Researcher: The target is an anti-sigma factor antagonist from Micromonosporaceae, possibly a single domain of it, and the design is a 94-residue minibinder.

Target: MRATITEHRPDVAVLHLRGELDADTSNELRVVLAELLERPVPRIVVDLTELKFCDSIGLSTFIISKEVIVARGGWLSFASADPFLTKLLRTVGLSRYFAIFPEVDDAIAAGQL

Starting binder: GYHGPIFFVEDEDGTRRAGSFVMYKDRILAFIIEKEKGEKDYIYYVNVDDLKTDELKTYDIILDENKLFDERISEEIFIKEAEKAFKKVEKLIN

Computed backbone of the complex, before any changes:
Amino acid sequence: MRATITEHRPDVAVLHLRGELDADTSNELRVVLAELLERPVPRIVVDLTELKFCDSIGLSTFIISKEVIVARGGWLSFASADPFLTKLLRTVGLSRYFAIFPEVDDAIAAGQL
Amino acid sequence: GYHGPIFFVEDEDGTRRAGSFVMYKDRILAFIIEKEKGEKDYIYYVNVDDLKTDELKTYDIILDENKLFDERISEEIFIKEAEKAFKKVEKLIN
Repeated sequence: MRATITEHRPDVAVLHLRGELDADTSNELRVVLAELLERPVPRIVVDLTELKFCDSIGLSTFIISKEVIVARGGWLSFASADPFLTKLLRTVGLSRYFAIFPEVDDAIAAGQL
Repeated sequence: GYHGPIFFVEDEDGTRRAGSFVMYKDRILAFIIEKEKGEKDYIYYVNVDDLKTDELKTYDIILDENKLFDERISEEIFIKEAEKAFKKVEKLIN
């Protein structure tokens, strides 16, 4: 799993994930998210477009992080052009818990309200 | 392989869910325990999502009257019940 961060104004971080998110790589995700969570009011788009797989550990990491972010007045949303992860979120009943958009720019625009 | 840790979430409307999922052939199988705010009972089900046909089916699961305990203590029970539910559903869709 590889993670890169791009900055978008005003004060939005886009976390780009590539590869697979599982028990072997979940620590890398936690480290990157912990860095983003140092922000006073984190605003994060997680781009899942190049993420091929996410297990229950990965989902739990995003749930926990979102709880912290929202408690600080921030937000976390997903972007994915790949229908697999959208379908996974639907299957596990998380579609209403996580906002997911087809593209990063859509997620940024929705979060700027 | 089967399982991973259980995820837990509470929606804005107070509905609490716990679940785990596996891949089986070209399908995603998710075992979900759900409790709506104000309701007494949990409901249990397996969602089956066929990645080739884009068909989602839900199979209701009937468990013993035992309830989930503290999440740390009940993790083994959850996984055991999820495995049983997955095996039942896998036989139905084979």

Where is the site?

Modeller: It is mostly helical, with hydrophobic target residues I63, F84, L88, V92 and L94 alongside polar S56 and T91 and basic K87 and R96. Every structure and binding effect here is predicted, not measured. Each trial is compared with the reference, the best design so far.

Researcher: Take F8L, F21L, A30N and L56V. Binder F21 packs against target D55, S56, L59, L88 and V92, and A30 against T91 and V92, while F8 and L56 only graze the target. Is this an upgrade?

Modeller: No, it's a large predicted downgrade, with no reliable pose. Lost packing may contribute, but no single mutation can be blamed.

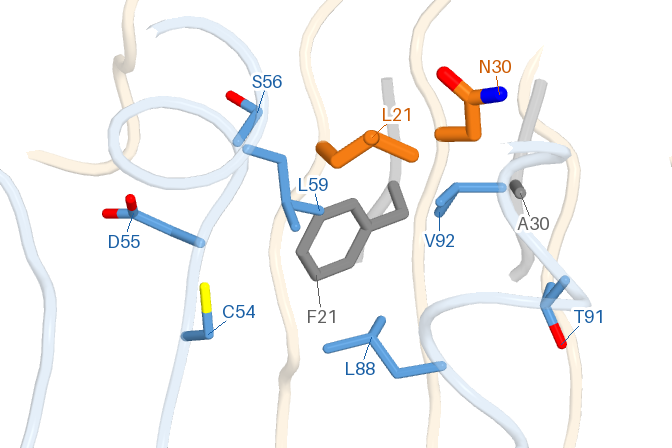
F21L and A30N near target S56, L88, T91 and V92, with old side chains gray, new ones orange and target residues blue. Each close-up shows one of several predicted models, with close polar atoms joined by dashes; the discussion ignores those that don't recur across predictions.

Researcher: Do E39S and N94Q, in binder loops without steady target contact, help or hurt?

Modeller: Neither, in the prediction. The new residues also stay clear of the target, which probably explains it.

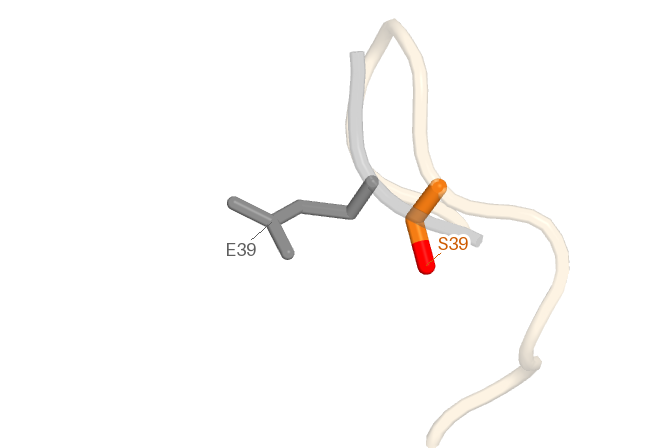
E39S, with no target residue close enough to draw.

Researcher: Do A30R and D54Y reduce affinity? Binder A30 rests on target T91 and V92, and D54 forms a salt bridge with target K87.

Modeller: Yes, predicted affinity seems to fall sharply, and no dependable pose emerges. Arginine may crowd alanine's spot, and tyrosine gives up the charge pair.

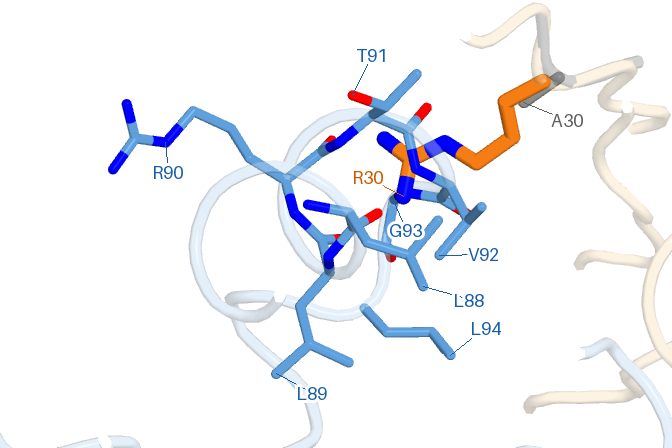
A30R laid onto the earlier pose, near target T91 and V92.

Researcher: Are R17L, F21Y, I28P and D54S an upgrade? Besides the F21 and D54 contacts, binder R17 hydrogen-bonds to the target's G93 backbone, and I28 packs on target F84, L88 and T91.

Modeller: No, a steep computed downgrade, leaving the pose uncertain. Two polar links are removed, and proline could disrupt the binder's third strand.

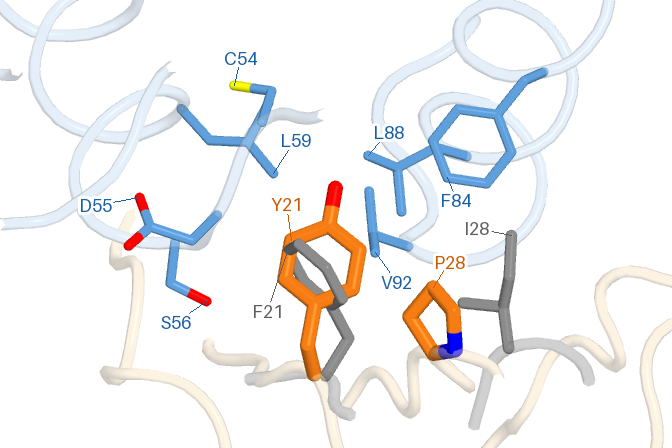
F21Y and I28P laid onto the earlier pose, near target S56, F84, L88 and V92.

Researcher: Do F7Y, D11L, F21H and I32V help or hurt? Binder F7 lies against target L59, I63, V92 and L94. F21 and I32 both meet target V92, and D11 brushes Y97.

Modeller: They are predicted to hurt badly, with no trustworthy pose. Three residues around target V92 change together, so their effects can't be separated.

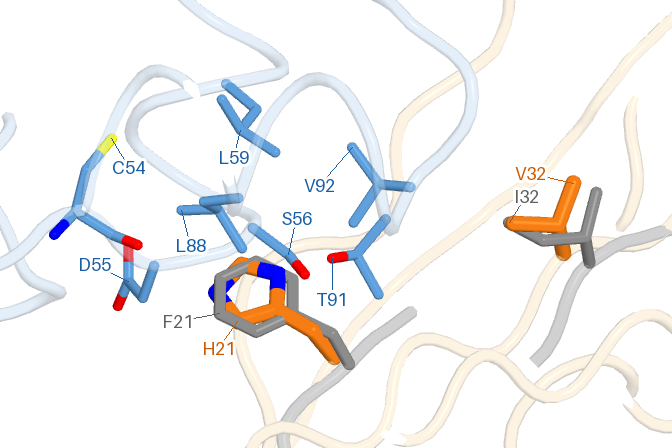
F21H and I32V laid onto the earlier pose, near target S56, L88 and V92.

Researcher: Do G4T and L56Q reduce affinity? Binder G4 has no steady contact, and L56 only skims target T91.

Modeller: Yes, modelled affinity seems to drop greatly, and the pose becomes unreliable. Such sparse contacts don't explain that.

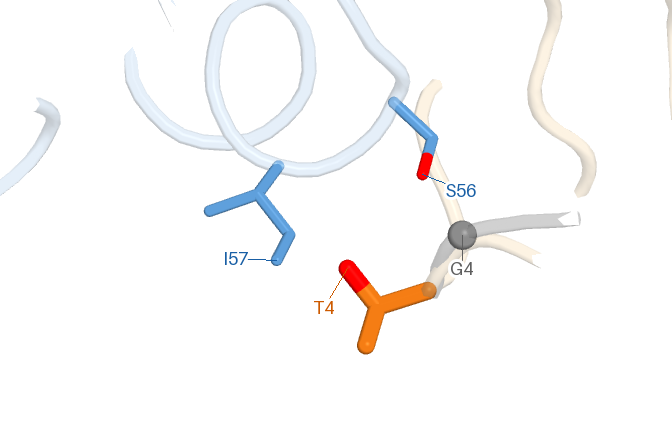
G4T near target S56 and I57.

Researcher: Are V9Q and M23F an upgrade? Binder V9 packs on target I63, L94 and Y97, and M23 on F84.

Modeller: No, a predicted sideways move, so the reference stays. Q9 keeps the same partners and F23 adds target F53. Binder I6 loses its hydrogen bond to target S60, and I28 leaves F84, so gains and losses may cancel.

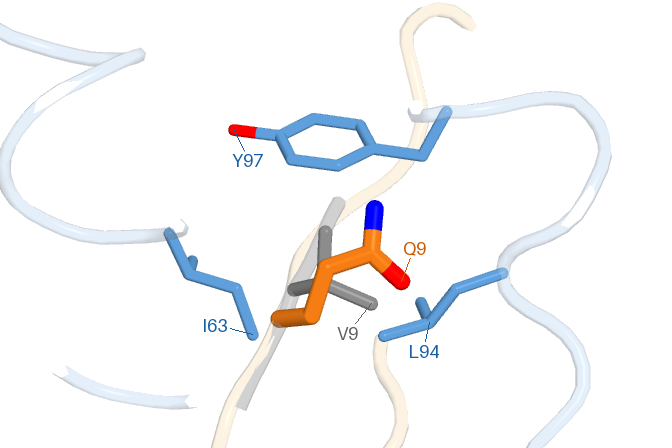
V9Q near target I63, L94 and Y97.

Researcher: Do D49Y and L56I help or hurt? Binder D49 packs against and hydrogen-bonds to target T91, which L56 grazes.

Modeller: They help in the prediction, and both enter the reference. Y49 spreads across target F84, K87 and T91, while I56 meets K87 and R90. Binder D54 gains a backbone hydrogen bond to K87, though a few contacts elsewhere go. The ring and branched chain plausibly suit this helix's nonpolar surface, including the stems of its basic residues.

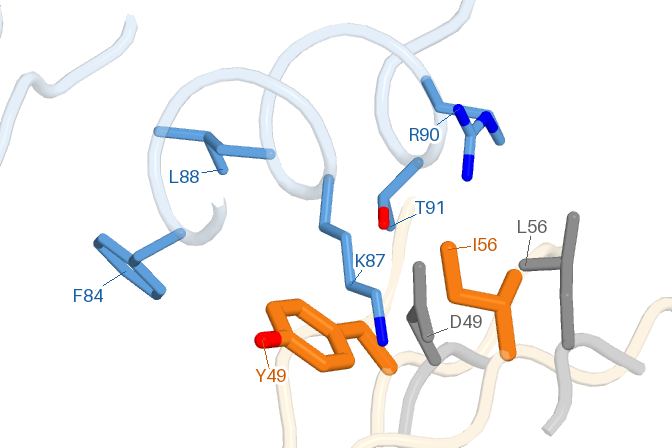
D49Y and L56I near target F84, K87, R90 and T91.

Researcher: Do F7M and A30Q reduce affinity? Binder F7 now touches target I63, V92 and L94, and A30 touches T91 and V92.

Modeller: Yes, predicted affinity seems far lower, with no credible pose. Methionine may fill the patch less well than a ring, or glutamine may be too large.

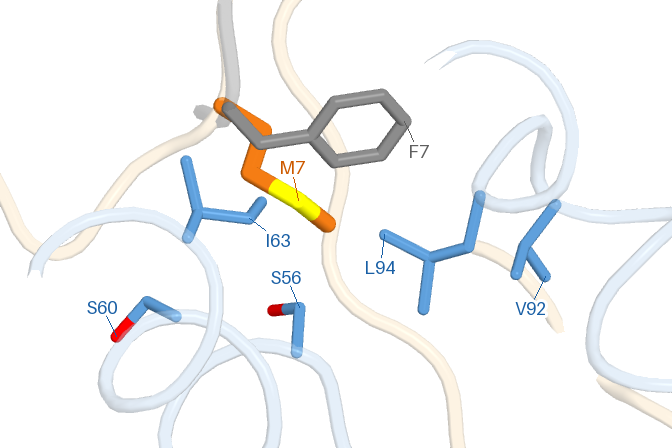
F7M near target I63, V92 and L94.

Researcher: Are V9Y and R17N an upgrade? Binder V9 contacts target I63, L94 and Y97. R17 packs on and hydrogen-bonds to target G93, close to the like-charged R96.

Modeller: No, a large modelled downgrade. Y9 bonds to the G93 backbone and packs on G93, L94 and Y97, but leaves I63. N17 loses steady contact, probably being too short. The new bond apparently doesn't compensate.

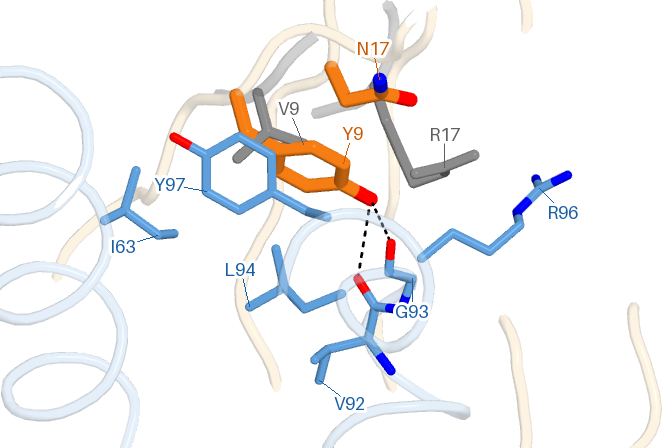
V9Y and R17N near target I63, G93, L94 and Y97.

Researcher: Do I28V, A30I, E34D and Y49K help or hurt? Binder I28 meets target L88, A30 meets T91 and V92, E34 pairs with R96, and Y49 covers F84, K87 and T91.

Modeller: They hurt heavily, by prediction, and no firm pose remains. Among several possible causes, lysine replaces the ring with a positive charge beside target K87.

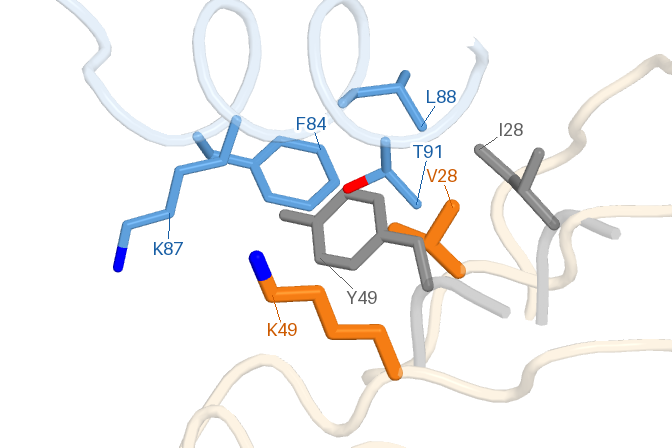
Y49K and I28V near target F84, K87, L88 and T91.

Researcher: Do D54K and I56K reduce affinity? Binder D54 pairs with target K87, and I56 packs on K87 and R90.

Modeller: Yes, computed affinity seems to plunge, with the pose unresolved. Repulsion between the lysines and this basic patch is a likely reason.

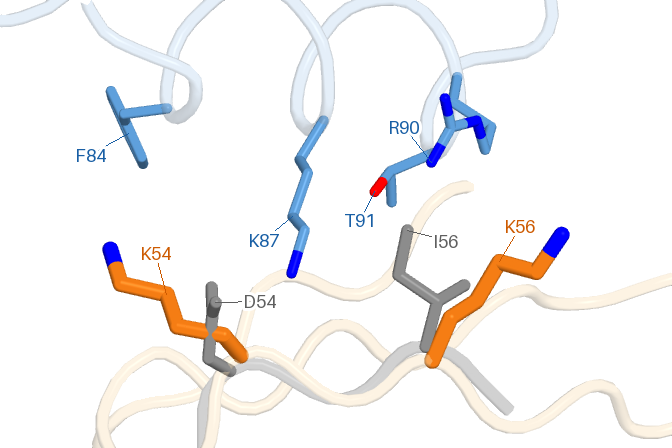
D54K and I56K laid onto the earlier pose, near target K87 and R90.

Researcher: Are Y2L and E34F an upgrade? Binder Y2 has no steady contact, while E34 forms a salt bridge with target R96.

Modeller: No, a predicted downgrade. Neither new residue holds a contact, and binder R17 stops packing on target G93. The missing salt bridge may be responsible, though it isn't changed alone.

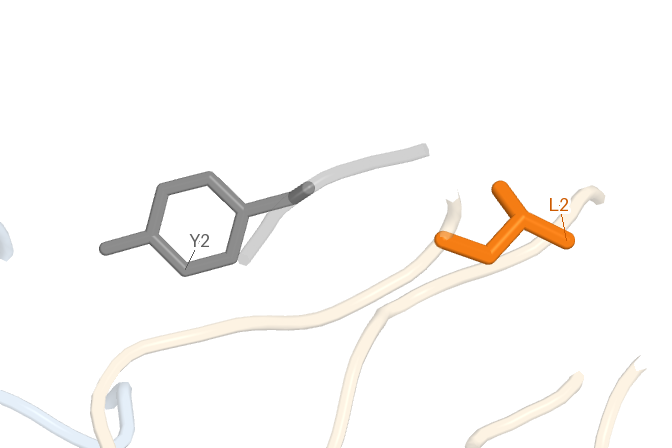
Y2L, with the old binder laid onto the new pose and no target residue close enough to draw.

Researcher: Do F7Y and N66D help or hurt? Binder F7 packs on target I63, V92 and L94, and N66 has no steady contact.

Modeller: They are predicted to help, and both join the reference. Y7 keeps that packing and hydrogen-bonds to the target's V92 backbone, while D66 stays off the interface. The hydroxyl is a plausible but unisolated cause. F7Y also appeared in a much poorer combination, so its company seems to matter.

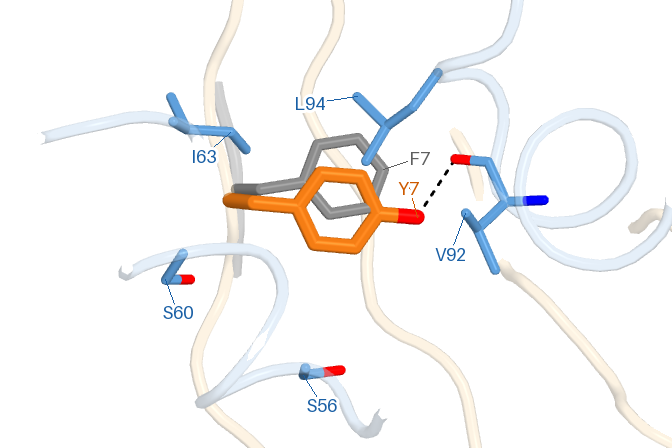
F7Y near target I63, V92 and L94.

Researcher: Do F8K, F21E, V22R and K67V reduce affinity? Binder F21 packs on target D55, S56, L59, L88 and V92. F8 brushes target I63 and E67, while binder V22 and K67 lack steady contacts.

Modeller: No, predicted affinity seems to increase, and all four are kept. E21 hydrogen-bonds to target S56's side chain and backbone and still touches V92. K8 only grazes the target, and R22 and V67 stay clear. Binder Y49 gains target L88, while M23, I28 and A30 lose some packing. Glutamate may suit this polar edge, which the leucine, tyrosine and histidine variants could not match, but none was tried alone.

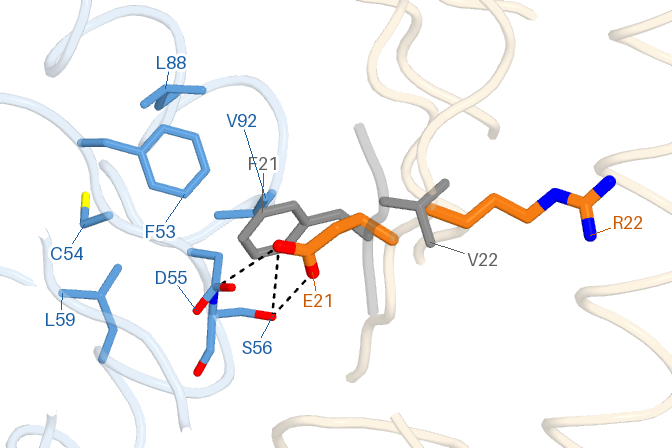
F21E and V22R near target D55, S56 and V92.

Researcher: Are G1N, Y7M, R17H and E34R an upgrade? Binder G1 has no steady contact. Y7 packs on target S56, I63, V92 and L94 and bonds to V92, R17 bonds to G93, and E34 pairs with R96.

Modeller: No, a severe predicted downgrade, without a convincing pose. Losing Y7's ring and hydroxyl, shortening residue 17 and placing arginine near target R96 could each contribute.

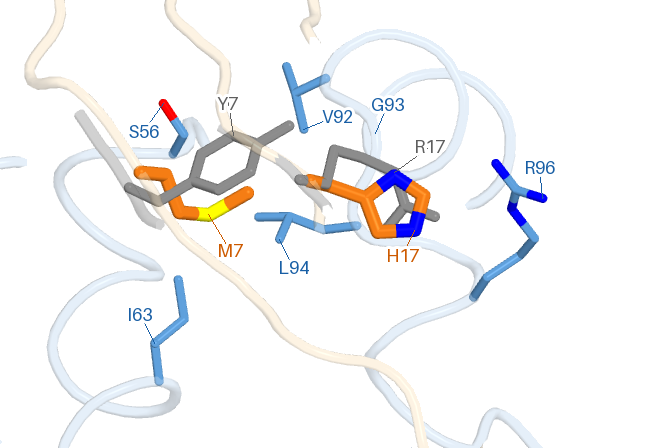
Y7M and R17H laid onto the earlier pose, near target I63, V92, G93 and R96.

Researcher: Which design is best overall?

Modeller: The one carrying F7Y, F8K, F21E, V22R, D49Y, L56I, N66D and K67V, predicted to be far better than the start.

Final binder: GYHGPIYKVEDEDGTRRAGSERMYKDRILAFIIEKEKGEKDYIYYVNVYDLKTDEIKTYDIILDEDVLFDERISEEIFIKEAEKAFKKVEKLIN

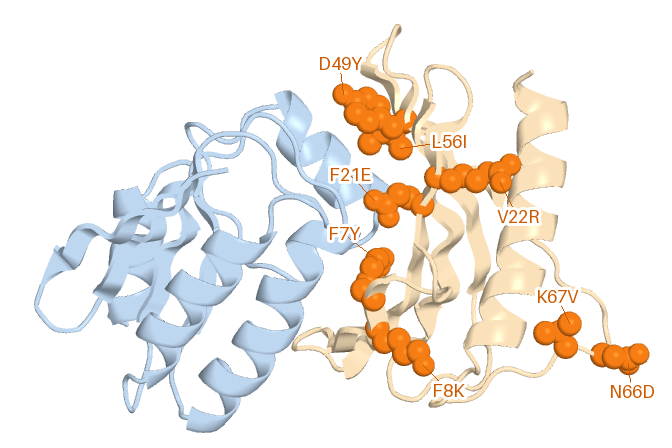
The final complex, with the target pale blue, the binder pale orange and side chains that differ from the start as orange spheres.

Researcher: What does this target want from a binder?

Modeller: The predictions favor tyrosines at binder positions 7 and 49, covering the target's I63, V92 and L94 patch and its F84 to T91 stretch. Binder V9, I32 and I56 add nonpolar packing. Hydrogen bonds run from binder E21 to target S56, R17 to G93 and N47 to T91, while acidic E34 and D54 pair with target R96 and K87.

With the caution that mutations came in groups, the predictions argue against enlarging binder A30, shortening R17, losing either salt bridge or the ring at position 7, and putting positive charge at binder positions 34, 49, 54 or 56.